Client: What is the target, and where does the binder sit?

Consultant: It is a luciferase family protein from Halorubellus, possibly just one domain. The site consists mostly of strands and loops. All structures and binding effects here are computed, not measured.

Client: The target sequence is: MVRDESAASQLAATTALVAAAVEAWPGVIVREHPFGGTAFFLGTREFGHVHRSGLLDVNYNRSVRDALVAAGRTGRHSVHPDSGWTSYRIRDPSDVDGAVWLLRLSYLATAITLSRTQTGRRALATLDLDAELDALDAPAPVTERYRQRARNLGLAA

The starting minibinder is: MYKDLSKETLKELKKRVKEYIKKIKQYPKKSEYYNLYLDPLLIAEKFAEEALINPEKAKRAPPRVKRYVEFFLEIIEYNR

Modelled complex:
């Protein structure tokens, strides 16, 4: 079907709101995705990208992916449904909070993973990880996994 | 669901997927882009090439191949 110019402008504006929110996070680098759209990195690790279609792909551990899908927060990745990646469709402004929530959760896991690097230490220094996890209010198994991993790496959680 | 793809659409799919393959290959082989997309791109390219020659064979493509083709057709559509 031919794309509506008004709907296309609204979609571009909506994905730009998501990108602007994420770009403000400490240590985030925003780059153009190879297929168009926007990719989000912490250091050299990509934690998510949004295609111009509004399809948001976010990276997680597989058990976290399973819990998020079971909770109805996101869906399995459209190309690799067995991976830890997820796909979330952004259609209009009501989807922005959910998209940012998903990206924040992946950003925190990425920062924990990078905690022994300058990039991760700088990002984590701006955060109260315990408070961040409380505010996100993710499914209990997800929150427990994040806290355990943080403790294993010597971080306060 | 089966979709009949026009010759024009197949030619565009082939052209754009080749461009995306070139872009992905500019990244280190350890990159997430290789892991996520290189094989789906190569499969979509082969599908387009075969469908241009033999449309009846394209109708029998496995669901995984059709999923990859649909994904890249959406990408192409929104990059116009």
């Amino acid at each position: 079907m031919v794309r509506d110019e008004s709907a296309a402008s609204q979609l571009a504006a909506t994905t730009a709101l998501v990108a602007a929110a994420v770009e403000a996070w400490p240590g985030v680098i925003v780059r153009e995705h190879p297929f168009g759209g926007t990719a989000f990195f912490l250091g050299t690790r990509e934690f998510g990208h949004v295609h111009r279609s509004g399809l948001l792909d976010v990276n997680y551990n597989r058990s976290v992916r399973d819990a998020l899908v079971a909770a109805g927060r996101t869906g399995r990745h459209s190309v690799h449904p067995d991976s830890g990646w997820t796909s979330y469709r952004i259609r209009d402004p009501s989807d922005v909070d959910g998209a940012v929530w998903l990206l924040r959760l992946s950003y925190l896991a990425t920062a924990i993973t990078l905690s022994r690097t300058q990039t991760g230490r700088r990002a984590l220094a701006t955060l109260d990880l315990d408070a961040e996890l409380d505010a996100l209010d993710a499914p209990a198994p997800v929150t427990e996994r994040y806290r355990q991993r943080a403790r294993n790496l010597g971080l306060a959680a | 669901m089966y979709k009949d793809l026009s010759k024009e659409t197949l030619k565009e799919l082939k052209k754009r997927v080749k461009e995306y393959i070139k872009k992905i290959k500019q990244y280190p082989k350890k990159s997430e882009y290789y892991n996520l997309y290189l094989d789906p791109l190569l499969i979509a390219e082969k599908f387009a090439e075969e469908a241009l020659i033999n449309p009846e064979k394209a109708k029998r493509a496995p669901p995984r191949v059709k999923r990859y083709v649909e994904f890249f057709l959406e990408i192409i559509e929104y990059n116009r």

Each candidate is compared with the best design so far, the reference. Are L36Y and F72Q likely to make the binder stickier?

Consultant: No, likely far less sticky. Binder Leu36 lies against target His80 and Trp85, and binder Phe72 against target Phe35. The candidate has no reliable pose, so crowding by tyrosine and lost hydrophobic contact are only possible explanations.

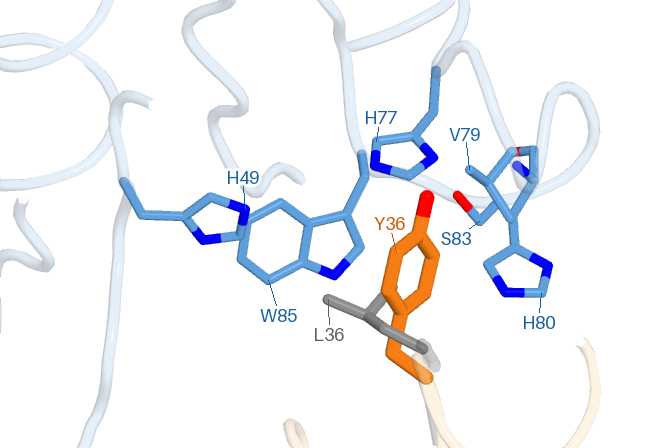
L36Y overlaid on the earlier pose near target His80 and Trp85, with the old side chain gray, the new orange and target residues blue. Only one of the repeated predictions is pictured each time, with dashes for its possible hydrogen bonds; only those that persist from model to model count as bonds in the text.

Client: With T9D, E32Q, L36M and D39E, would binding remain the same?

Consultant: No, it is predicted to increase. Binder Gln32 hydrogen-bonds to target Glu46 and rests on Trp85, perhaps relieving repulsion between two glutamates. Flexible binder Met36 keeps leucine's target Trp85 contact and backbone bond to His80, and reaches His77. Binder positions 9 and 39 make no lasting contact. Credit cannot be divided, and all four enter the reference.

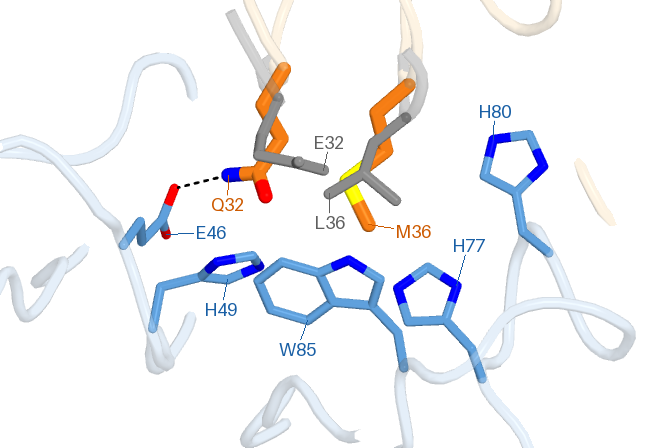
L36M and E32Q near target Glu46, His77, His80 and Trp85.

Client: How do N35R and I53K alter recognition of the target?

Consultant: Predicted recognition is essentially unchanged. Both positions on the binder's second helix lack steady target contact before and after, so the added charges have no evident partner.

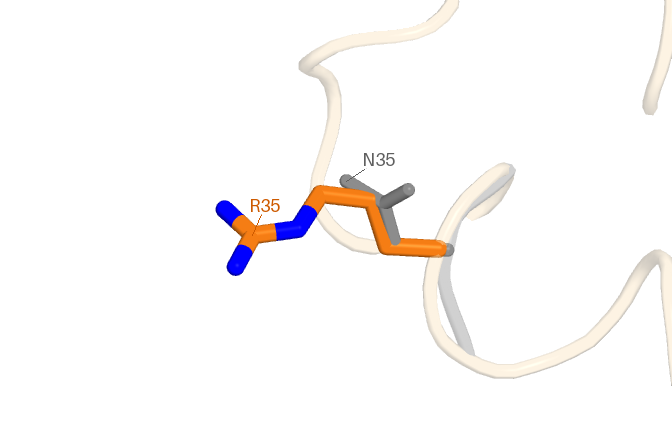
N35R, with no target residue close enough to draw.

Client: Are I24A, L41Q, F71L and I75F likely to make it stickier?

Consultant: No, likely much less sticky, with no dependable pose. All four original binder residues touch target Phe35. Shrinking two, making one polar and enlarging another plausibly spoils the hydrophobic pocket around that ring.

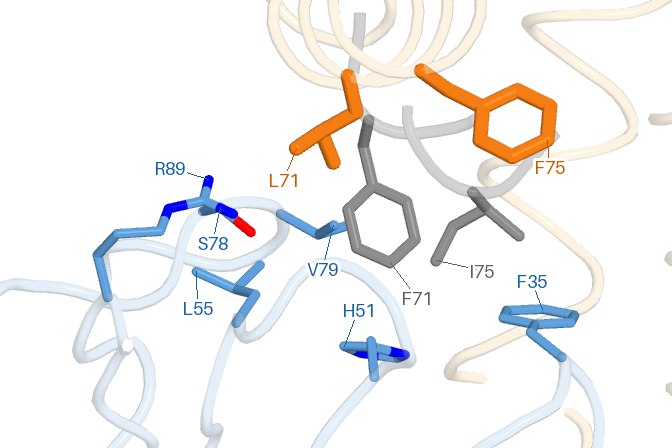
F71L and I75F overlaid on the earlier pose near target Phe35, His51 and Val79.

Client: Would Y33F, Y37N, F71L and Y78W leave binding the same?

Consultant: No, the prediction is a decrease. Binder Phe33 lacks the hydroxyl that bonds to target Glu46, and binder Asn37 loses hydrogen bonds to target His33 and His49. Binder Leu71 keeps only target Val79, giving up Phe35, His51 and Leu55. Extra packing by binder Phe33 and Trp78 apparently cannot compensate.

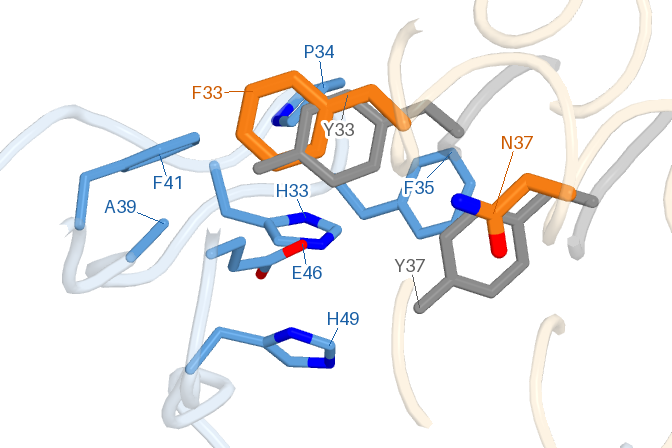
Y33F and Y37N near target His33, Phe35, Glu46 and His49.

Client: What do K30N and E74D do to recognition?

Consultant: It worsens in the prediction. Binder position 30 stays out of contact. The shorter binder Asp74 retains the target Ser53 hydrogen bond and Arg89 salt bridge but stops packing on Ser53, while binder Ile75 leaves target Phe35. The fit may be strained, though the cause is unclear.

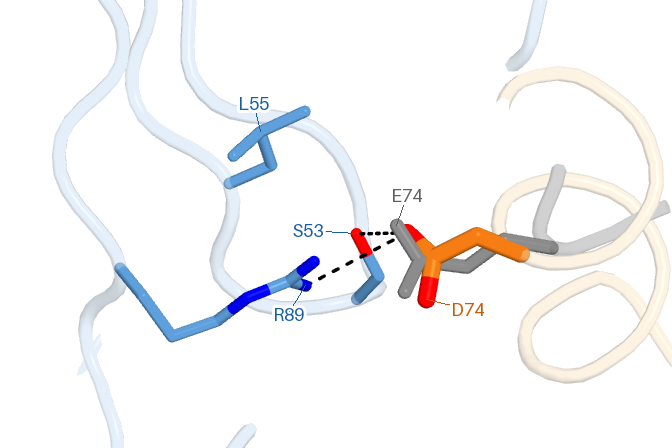
E74D near target Ser53, Leu55 and Arg89.

Client: Should K23I, Q32S, E77K and Y78F make it stickier?

Consultant: No, likely unchanged. The binder loses hydrogen bonds from Lys23 to the target Pro34 backbone and from Gln32 to target Glu46, plus Glu77's salt bridge to target Arg3. Binder Phe78 still covers target Leu11, Arg52 and Ser53. Those polar links seem dispensable, perhaps because water competes for them.

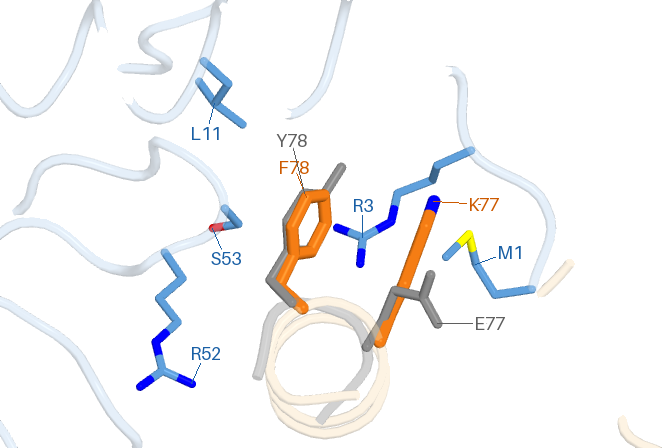
Y78F and E77K near target Arg3, Leu11, Arg52 and Ser53.

Client: Would binding hold steady with Y37W, E77D, N79R and R80E?

Consultant: No, it is expected to decrease. Bulky binder Trp37 gives up tyrosine's bonds to target His33 and His49 and contacts His77 and Val79 instead. Binder Arg79 loses asparagine's bond to the target Phe35 backbone, binder Asp77 loses the target Arg3 salt bridge, and position 80 remains marginal. Disturbance around target Phe35 may be responsible.

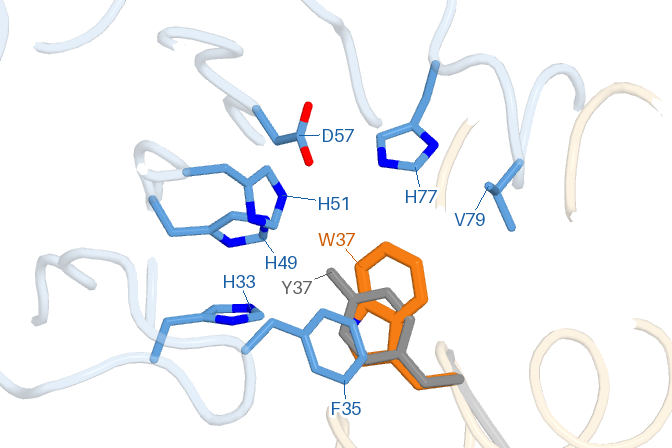
Y37W near target His33, Phe35, His49, His77 and Val79.

Client: How does recognition respond to K23R, Y33F, L41K and E77M?

Consultant: Predicted recognition worsens sharply, and no trustworthy pose emerges. L41K puts a charge where leucine touches target Phe35, a plausible cost, and Y33F removes the hydroxyl serving target Glu46. The other two replace partners of target Pro34 and Arg3, so blame remains open.

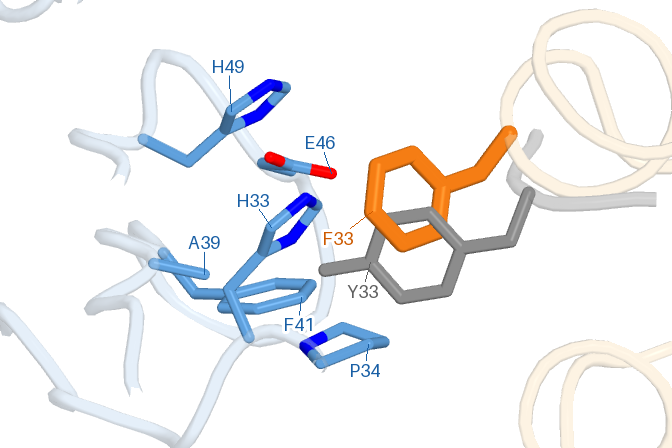
Y33F near target His33, Pro34 and Glu46.

Client: Are E49K and E77A likely to add stickiness?

Consultant: No, likely about the same. Binder position 49 has no steady contact either way. Binder Ala77 drops the salt bridge to target Arg3, again suggesting that this pairing adds little.

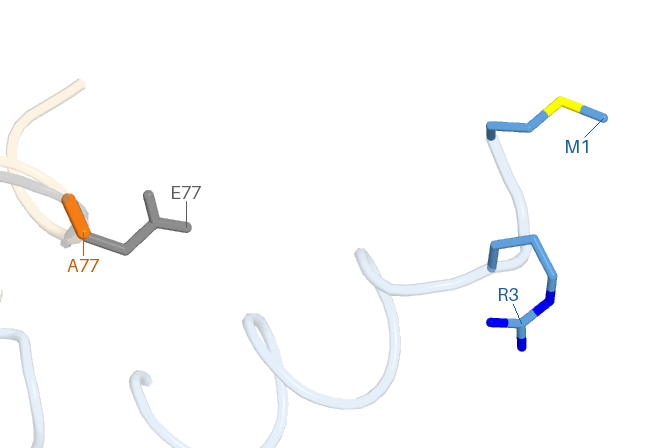
E77A near target Met1 and Arg3.

Client: If R16K and L73V were the only differences, would binding remain the same?

Consultant: Yes, it is predicted to stay about level. Both are conservative swaps in binder helices, and neither old nor new side chains engage the target.

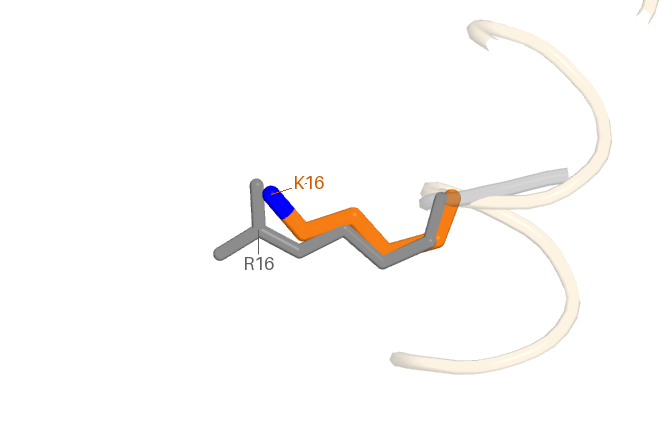
R16K, with no target residue within drawing range.

Client: How do K23Q and Y37F affect recognition?

Consultant: Modelled recognition hardly changes. Binder Gln23 lets go of target Pro34. Binder Phe37 loses both histidine hydrogen bonds yet still packs against target His33 and Phe35, suggesting that the ring matters more than its hydroxyl.

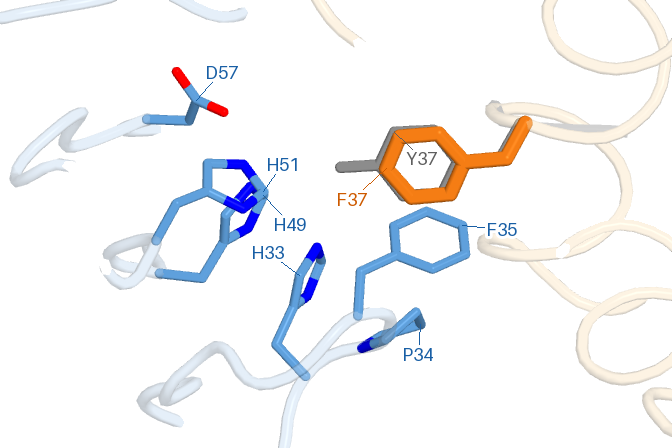
Y37F near target His33, Phe35 and His49.

Client: Would K23M, E74A, E77Q and Y78F make it stickier?

Consultant: No, likely unchanged. Binder Ala74 loses the target Ser53 hydrogen bond and Arg89 salt bridge. Binder Met23 lies against target Pro34 and Phe35, binder Gln77 trades its salt bridge for packing and a backbone bond to target Arg3, and binder Phe78 keeps tyrosine's contacts. Either Glu74's links are optional or the new contacts offset them.

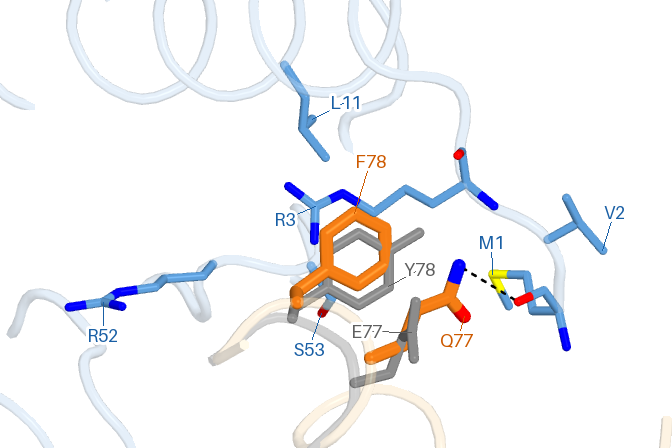
Y78F and E77Q near target Met1, Arg3, Leu11 and Arg52.

Client: Would binding stay the same with L41M, R67K, E74Q and E77D?

Consultant: No, a large decrease is predicted. Binder Lys67 loses arginine's hold on target Val79 and Pro81 and only grazes Ser78. Binder Gln74 loses both polar links, and binder Phe71 leaves target His51. Binder Met41 and Asp77 keep their partners. Since the Ala74 candidate tolerates losing those links, R67K is a suspect, though never tested alone.

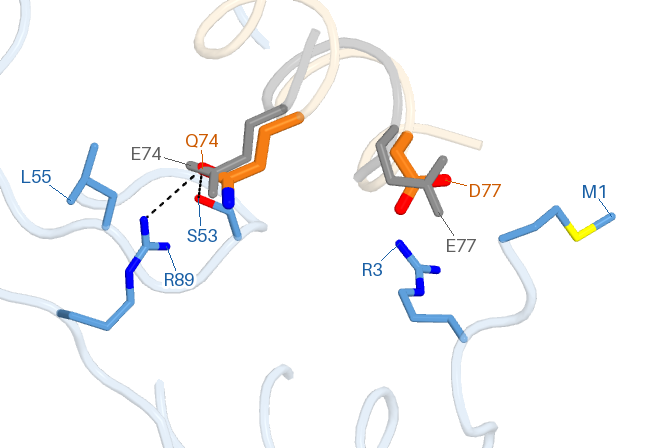
E74Q and E77D near target Arg3, Ser53 and Arg89.

Client: How do Q32I and P40I alter recognition?

Consultant: Predicted recognition improves. Binder Ile32 packs against target Glu46, giving up the hydrogen bond and Trp85 contact. Binder Ile40 touches target Val79 as proline does, while binder Met36 gains target His49 and binder Tyr37 gains target Pro34. Replacing proline may regularize the second helix, but the mutations are not separated. Both join the reference.

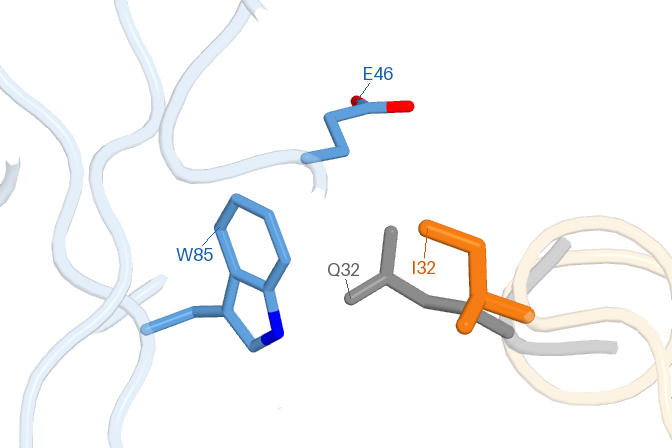
Q32I near target Glu46 and Trp85.

Client: Are Y33F and Y37V likely to make it stickier?

Consultant: No, likely far less sticky. The pose shifts: binder Phe33 moves from target His33, Pro34 and Glu46 to His49, His80 and Trp85. Smaller binder Val37 keeps target Phe35 but loses His33 and Pro34. Together, the tyrosines probably hold this helix in register.

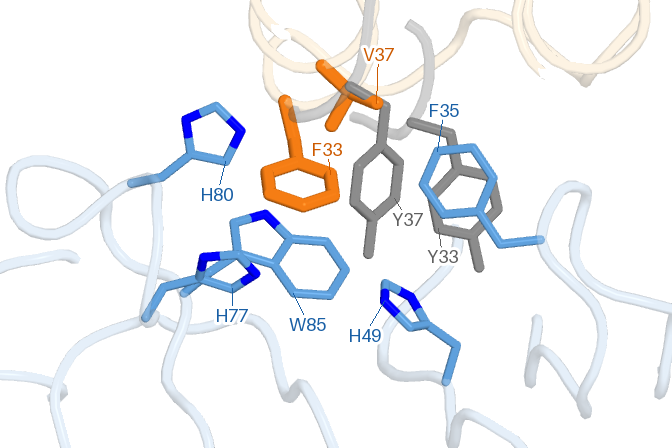
Y33F and Y37V near target Phe35, His49, His80 and Trp85, with the old binder overlaid on the new pose.

Client: Which design comes out best?

Consultant: The one carrying T9D, E32I, L36M, D39E and P40I relative to the start. It is predicted to bind far better, with a confidently modelled interface. Its sequence is: MYKDLSKEDLKELKKRVKEYIKKIKQYPKKSIYYNMYLEILLIAEKFAEEALINPEKAKRAPPRVKRYVEFFLEIIEYNR

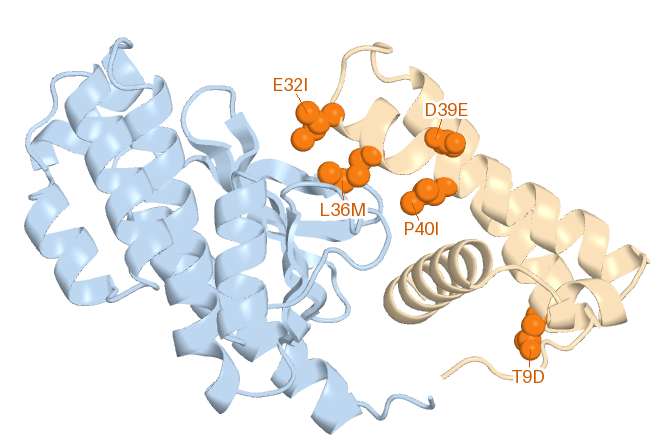
The final complex, with the target pale blue, the binder pale orange and side chains differing from the start as orange spheres.

Client: What does this target want from a binder?

Consultant: The predictions favor a hydrophobic pocket around target Pro34 and Phe35, built from binder Tyr20, Ile24, Tyr27, Phe72, Ile75 and a tyrosine or phenylalanine at 37, with Asn79 bonding to the target backbone. They favor binder Tyr33 against target Glu46, Ile32 and Met36 nearby, and Ile40, Tyr68 and Phe71 over target Val79. Binder position 78 suits tyrosine or phenylalanine beside target Leu11 and Arg52, while 23 and 77 accept varied side chains.

The predictions argue against shrinking the pocket residues or making them polar, removing binder Tyr33's hydroxyl, or resizing the ring at 37, and for leaving binder Leu41, Arg67 and Glu74 alone. Every candidate combines mutations, so these preferences remain inferences.